# Nanobody substitutions against a thioredoxin domain protein

The target is a thioredoxin domain-containing protein from Flavobacteriales, possibly a single domain of it. The site combines helical surfaces with neighbouring loops and mixes hydrophobic and charged side chains. The binder is a nanobody (VHH).

Target sequence: MKFFKVIIVASLFLFQLNAAQEKADIELNKALAEAKTQKKNVLLVFHASWCGWCKLMEKNMNLPETKPIFDKKFVTTYIDVQERGEKKKLENPGGQELMNTYKGENAGLPFWLILNPKGEVLADSFDSKGENLGSPATPEEVSSFLAKLEKSSKMNKEELQIIQKVFVKKDK

Starting nanobody: QLQLVESGGGLVQAGGSMRLSCAASRNVGLLIYGWHRQAPGKQRELVAKIFLEVTDYADSVKGRFTISRDNTKNTVYLQMNSLKVEDTAVYYCAAHSFSSGITYWGQGTQVTVSS

Modelled complex:
Amino acid sequence: MKFFKVIIVASLFLFQLNAAQEKADIELNKALAEAKTQKKNVLLVFHASWCGWCKLMEKNMNLPETKPIFDKKFVTTYIDVQERGEKKKLENPGGQELMNTYKGENAGLPFWLILNPKGEVLADSFDSKGENLGSPATPEEVSSFLAKLEKSSKMNKEELQIIQKVFVKKDK
Amino acid sequence: QLQLVESGGGLVQAGGSMRLSCAASRNVGLLIYGWHRQAPGKQRELVAKIFLEVTDYADSVKGRFTISRDNTKNTVYLQMNSLKVEDTAVYYCAAHSFSSGITYWGQGTQVTVSS
């Protein structure tokens, strides 16, 4: 019993430390391979530790009612970019250049894409006007997000309604 | 060591077509593959690049050139249509690693477009 618990704790600590510093191309390649095996798509999210909207999007995708929906359809991977000062060490090496390859250099954060396992872009966070949805919050932004999710992941109406309720930001 | 070998260059008349190939010696993760060109007395310039299924082109070649890849052969192609005399250059295949920042270059292949 005690040896098993100690091994689990040590493995989790080492795993977390390695994952925080992995190279962006390796992270993306792992996500694509996992998505292929699981017959899912990749939700690729560029984020930073200072980005409040990034934290909100991650929270909204990880609630008890939303996490199963996203996990069923996606391998979700985060690439840390645009950190400042001492926090530059949090960045995934090559992450900003990967973001730029997807035309996200000036989009702001979060910037996200949906890729199939071959790496084809099925959707991104740009709307029809070329503006970044970011963490969708207004009814219009969330409506655009839901359309992209439905088209790229075959989410059903019940799933989309749960996501809508969570993401639409109510007035105070 | 990743090595890149270009083929398919040569002489072509203006308005003609040509296909360049670039064979990579191995599959070493996710790389940006590209074609660059250098005309005499000019700086080397990007012509086209591809990452997974995402492509990008210099304005001067949009609509005339197409970059593509065959992952099963580790080969990248440049289809050049409606060639112009100003397309005359040495064409280089490149592969760029995000994580190392290293760019690997082929030795180049001459493309000459005659009027």

Numbering is sequential along each chain and follows no antibody scheme. All structures and effects on binding described here are computed predictions, not measurements. Each variant is made from, and compared with, the current lead, meaning the best design so far. Substitutions are always in the nanobody.

## Contacts across the CDR loops

Problem: What is the verdict on S99N in CDR3?

Solution: Strongly detrimental, by prediction. Binder S99 rests against target K23 and hydrogen-bonds to target D25, whereas the asparagine variant cannot be placed reliably. The longer amide may not fit where the small hydroxyl does.

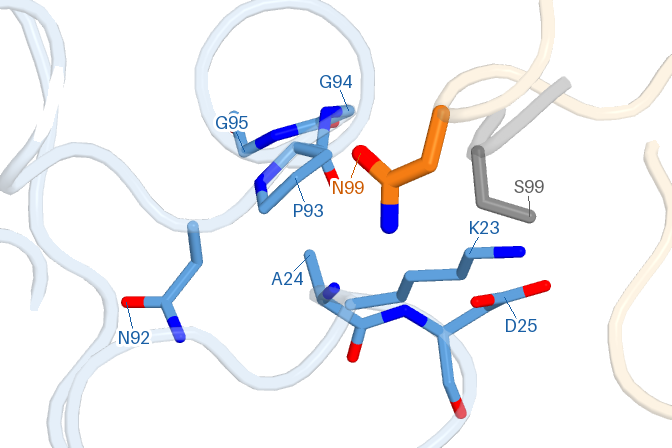
S99N is laid onto the earlier pose near target K23, D25 and P93, with the old side chain gray, the new one orange and target residues blue. Throughout, dashed lines are the polar contacts of just the one model drawn; the text goes by what most predictions agree on, which may be fewer bonds.

Problem: Should G29S in CDR1 go into affinity maturation?

Solution: No; it is predicted to undermine binding. Glycine has no steady target contact, and serine only grazes target N29. Elsewhere, binder L52 loses contact with target L32. Glycine may permit a loop shape that serine disfavors.

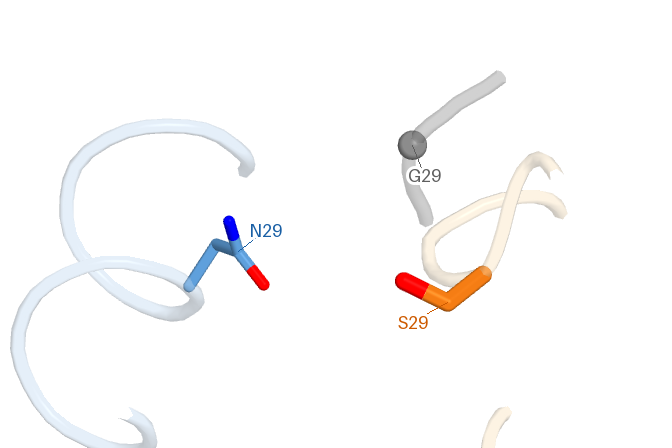
G29S is shown near target N29, with the old binder laid onto the new pose.

Problem: Is binding impaired by D56P in CDR2?

Solution: Yes, severely, in the model. Binder D56 forms a salt bridge with target K103, and with proline no dependable binding arrangement emerges. Proline removes the charge and constrains the backbone, and either could contribute.

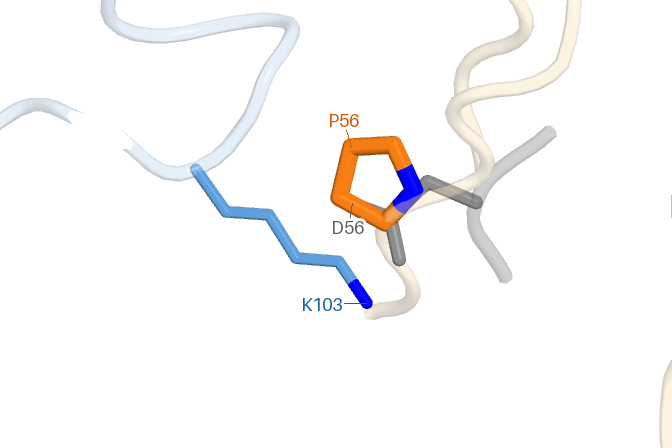
D56P is shown beside target K103.

Problem: What is the verdict on F98L in CDR3?

Solution: Predicted to be highly detrimental. Binder F98 lies against target G94, E97, L98 and T101, a largely helical patch. The leucine variant has no trustworthy pose, suggesting that hydrophobicity alone cannot replace the broad, flat ring.

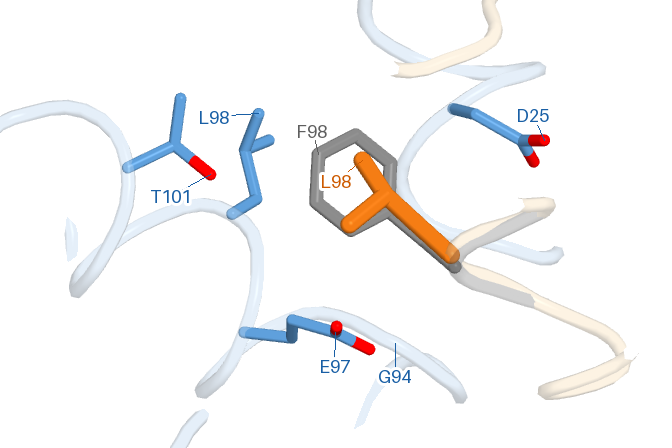
F98L is shown with target G94, E97, L98 and T101.

Problem: Should F98A be carried into affinity maturation?

Solution: No; predicted binding falls sharply. Alanine leaves only a methyl group where the ring covered the target helix, and the nanobody's placement becomes uncertain. The loss of buried surface is a likely cause.

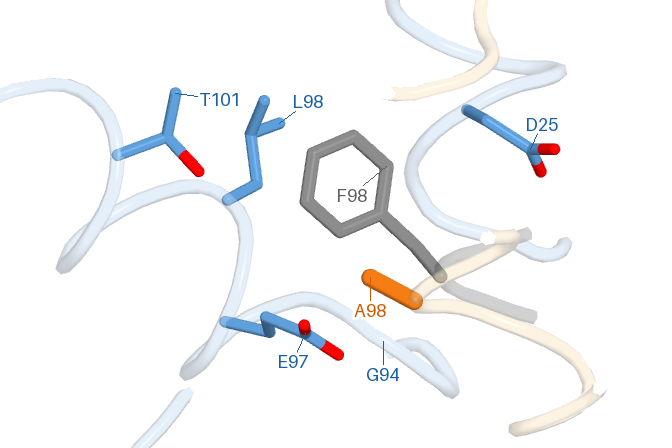
F98A is laid onto the earlier pose beside target G94, E97, L98 and T101.

Problem: Is binding impaired by L52E in CDR2?

Solution: Yes, a large loss is predicted. Binder L52 touches target L32 and G119, while the glutamate variant yields no reliable complex. Burying a charge in this partly hydrophobic spot is probably costly.

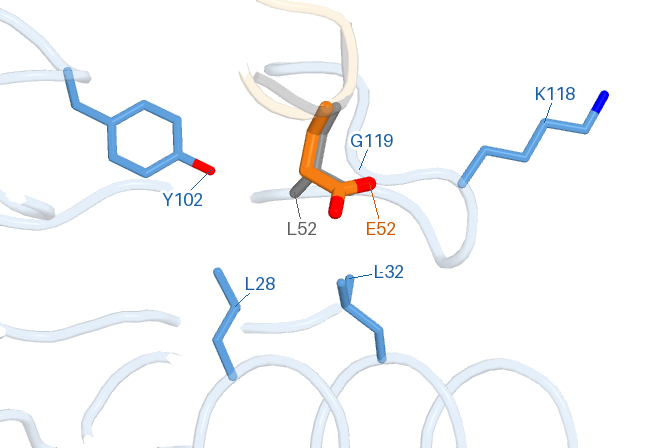
L52E is laid onto the earlier pose near target L28, L32, Y102 and G119.

Problem: What is the verdict on E53P in CDR2?

Solution: Very detrimental to modelled binding. Binder E53 sits against target G119 and E120, close to the latter's negative charge. Proline removes that like-charge pairing, yet leaves the pose unresolved. Its rigid ring may distort the CDR2 turn.

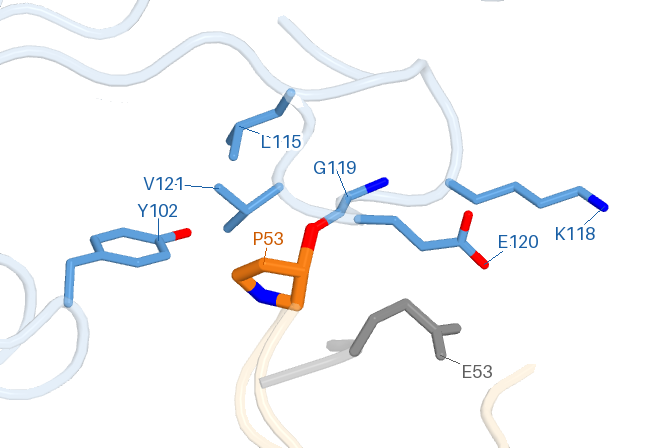
E53P is shown with target K118, G119, E120 and V121.

Problem: Does F98N in CDR3 belong in affinity maturation?

Solution: No; it is expected to weaken binding greatly. A small polar amide replaces the ring that met target L98 and its neighbours, and no convincing pose results. Together with leucine and alanine, this points to a need for a large aromatic surface.

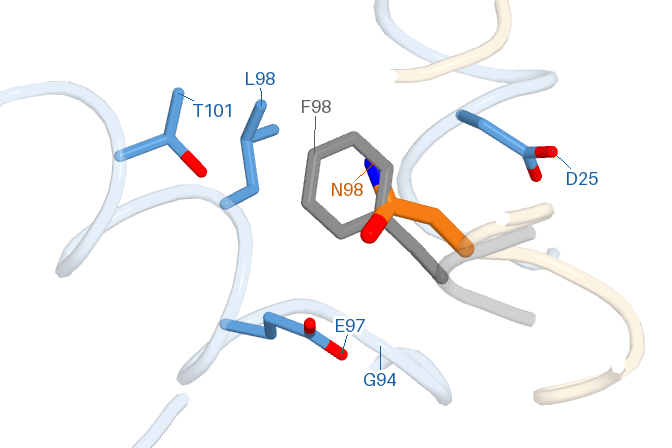
F98N is laid onto the earlier pose near target G94, E97, L98 and T101.

## Around target E97 and K103

Problem: Is binding impaired by I32K in CDR1?

Solution: No, predicted binding is preserved. Isoleucine only brushes target E97 and T101, whereas lysine forms a salt bridge with the first and a hydrogen bond with the second. The cost of stripping water from these groups may cancel the gain. With no clear advantage, the current lead keeps I32.

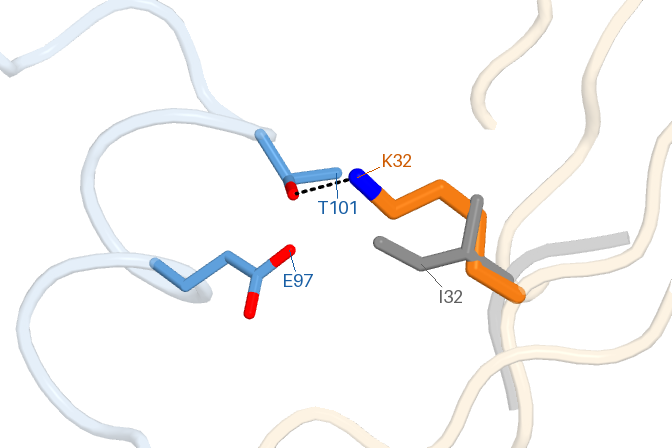
I32K is shown beside target E97 and T101.

Problem: What is the verdict on D56K in CDR2?

Solution: Detrimental, as computed. The salt bridge to target K103 disappears, and the new lysine finds no consistent partner. Binder S99 also loses its hydrogen bond to target D25. Reversing the charge plausibly turns attraction to K103 into repulsion, and the starting design remains the current lead.

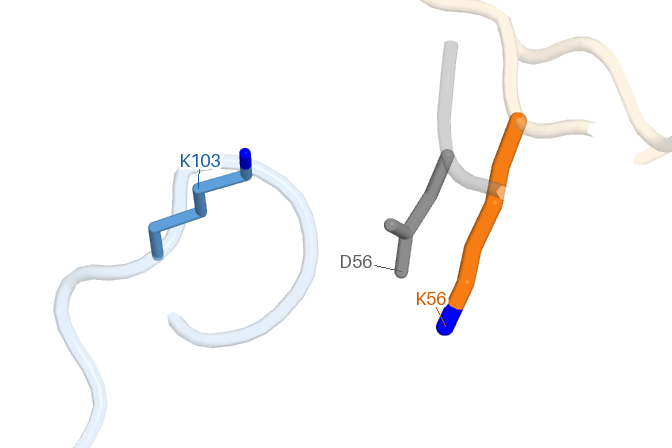
D56K is shown with target K103.

## CDR2 and the target loop around G119

Problem: Should E53D go into affinity maturation?

Solution: Yes; it is predicted to boost binding, and this variant becomes the current lead. Glutamate lay against target G119 and E120. Aspartate keeps the E120 contact and adds a hydrogen bond to the backbone of target V121, although binder L52 loses touch with target L32. The shorter side chain probably positions its carboxylate for that bond while easing repulsion from E120.

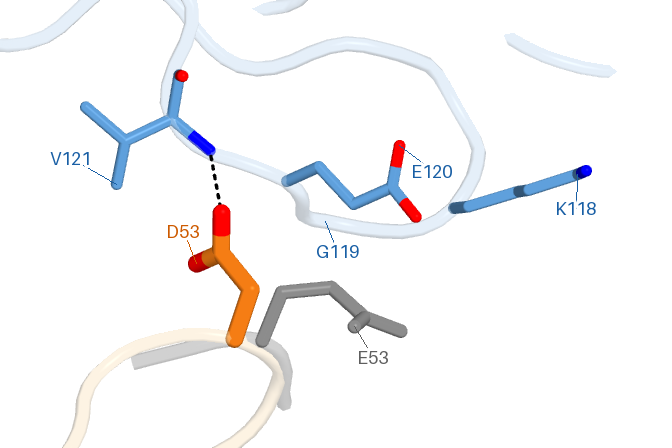
E53D is shown with target G119, E120 and V121.

Problem: Is binding impaired when L52I is added?

Solution: Not at all; predicted binding is enhanced. In the current lead, binder L52 contacts only target G119, while isoleucine reaches both G119 and E120. Branching closer to the backbone may fit this loop better while keeping the position hydrophobic. The current lead now carries L52I and E53D.

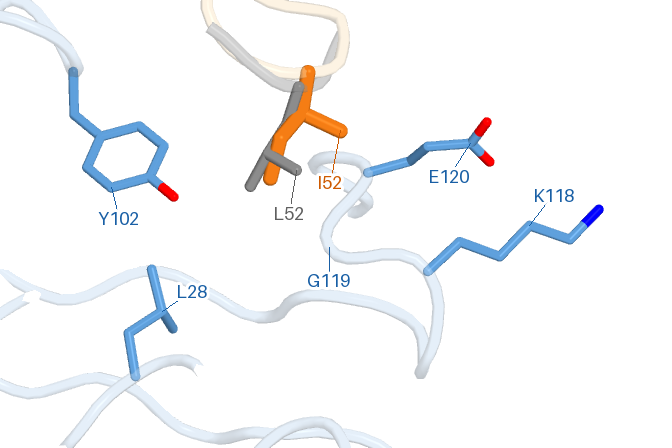
L52I is shown near target Y102, G119 and E120.

Problem: What is the verdict on D53F?

Solution: Strongly detrimental in the prediction. Phenylalanine spreads over target K118, G119 and E120 but cannot make aspartate's hydrogen bond to target V121. Binder I52 also loses target E120, binder T55 loses its backbone hydrogen bond to target K103, and binder S99 loses its bond to the backbone of target D25. The bulky ring may shift the whole nanobody, sacrificing distant contacts for local packing.

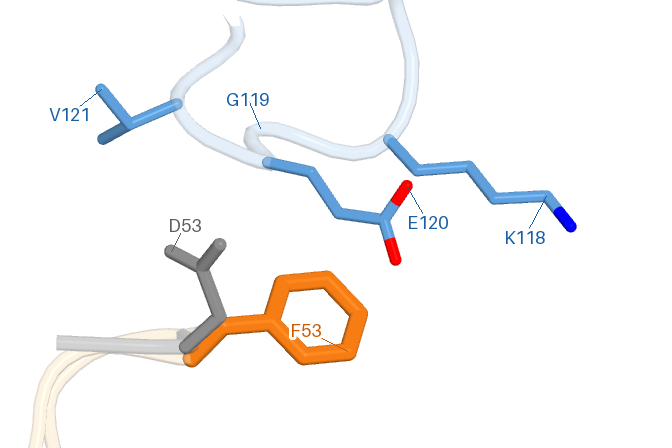
D53F is shown with target K118, G119, E120 and V121.

## Backbone hydrogen bonds in CDR3 and CDR2

Problem: Should S99Y in CDR3 enter affinity maturation?

Solution: No; modelled binding is far weaker. In the current lead, binder S99 nestles against target K23 and D25, hydrogen-bonding to the D25 side chain and to the backbones of target D25 and P93. Tyrosine instead touches target I26 and bonds to K23 and D25 through its own backbone. Neighbouring binder F98 loses target A24 and G94. As with asparagine, the space seems too tight for the larger side chain.

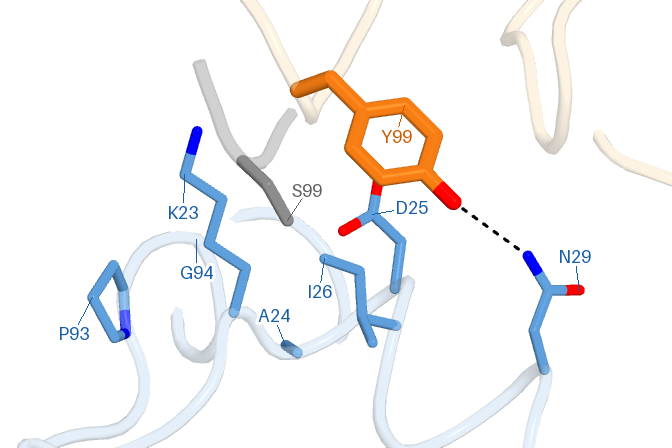
S99Y is shown near target K23, D25, I26 and P93.

Problem: Is binding impaired by T55S in CDR2?

Solution: No, it is expected to stay about the same. Both residues hydrogen-bond to target K103 through their own backbone, so threonine's extra methyl group probably matters little. The current lead keeps T55.

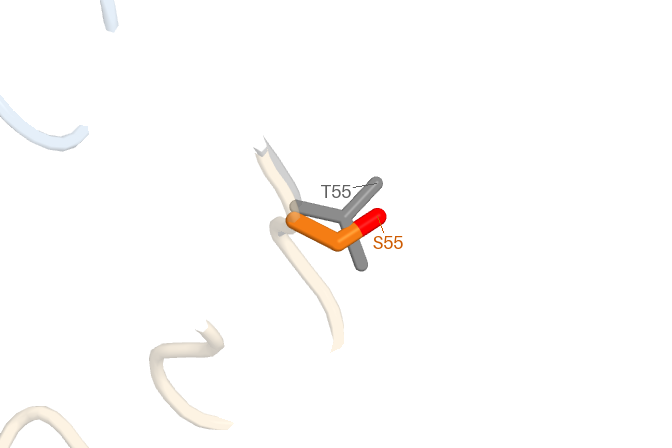
T55S is shown with no target residue close enough to be drawn.

## CDR1 and the target helix at L28

Problem: What is the verdict on L30P?

Solution: Detrimental to predicted binding. Binder L30 leans on target L28 and N29, while proline retains only N29. The compact ring probably lacks the reach to cover this helix and may also alter the loop.

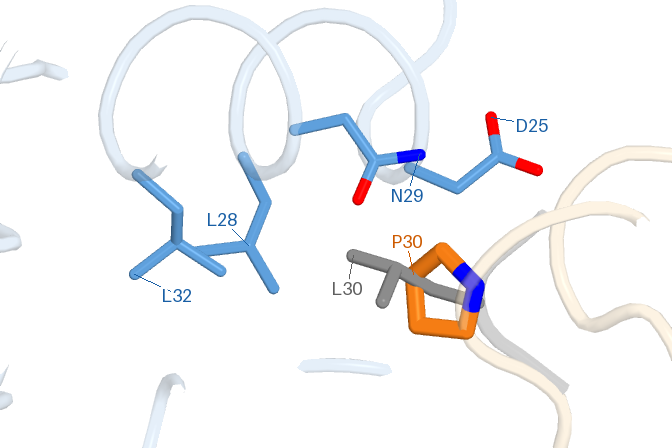
L30P is shown beside target D25, L28, N29 and L32.

Problem: Should L30V go into affinity maturation?

Solution: No; it is predicted to weaken binding. Valine touches target L28 and N29 just as leucine does, so the contacts alone do not explain the loss. A shorter side chain may simply pack less snugly.

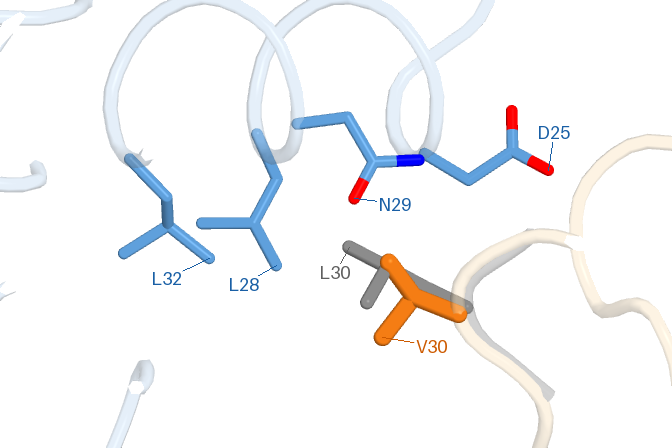
L30V is shown with target D25, L28, N29 and L32.

## The whole interface

The best design overall carries L52I and E53D. Its predicted binding is far better than that of the starting nanobody, and its interface is modelled with confidence.

Final nanobody: QLQLVESGGGLVQAGGSMRLSCAASRNVGLLIYGWHRQAPGKQRELVAKIFIDVTDYADSVKGRFTISRDNTKNTVYLQMNSLKVEDTAVYYCAAHSFSSGITYWGQGTQVTVSS

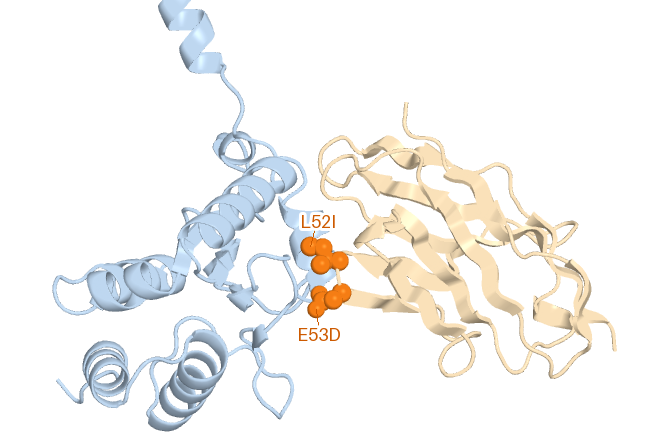
The final complex is shown with the target pale blue, the binder pale orange and the side chains changed by L52I and E53D as orange spheres.

The predictions favor large hydrophobic side chains against the target helices. Binder F98 covers target A24, D25, G94, E97 and L98 in the final design, and every smaller replacement tried is strongly disfavored. Binder F51 meets target L28, L98, T101 and Y102, with binder V54 also on Y102, although neither is tested by substitution. At binder position 30, leucine is preferred to proline or valine.

Against the target loop from G119 to V121, the predictions favor hydrophobic isoleucine at binder position 52 and a short aspartate at 53 that can bond to the target backbone. Both gains come from adjusting shape while keeping the side chain's chemistry.

Among the other polar contacts, a small serine is favored at binder position 99, beside target D25 and P93. Binder H96, also untested, hydrogen-bonds to target E97, and position 55 accepts serine or threonine. Aspartate is preferred at binder position 56 in the starting design, though its salt bridge to target K103 is not among the final contacts.

The predictions argue against proline at binder positions 30, 53 and 56, extra bulk at 53 and 99, a negative charge at 52, a positive charge at 56 and serine in place of G29. Added contacts are not enough in themselves: the salt bridge from I32K brings no clear predicted gain, and the wider packing of D53F comes with a large predicted loss.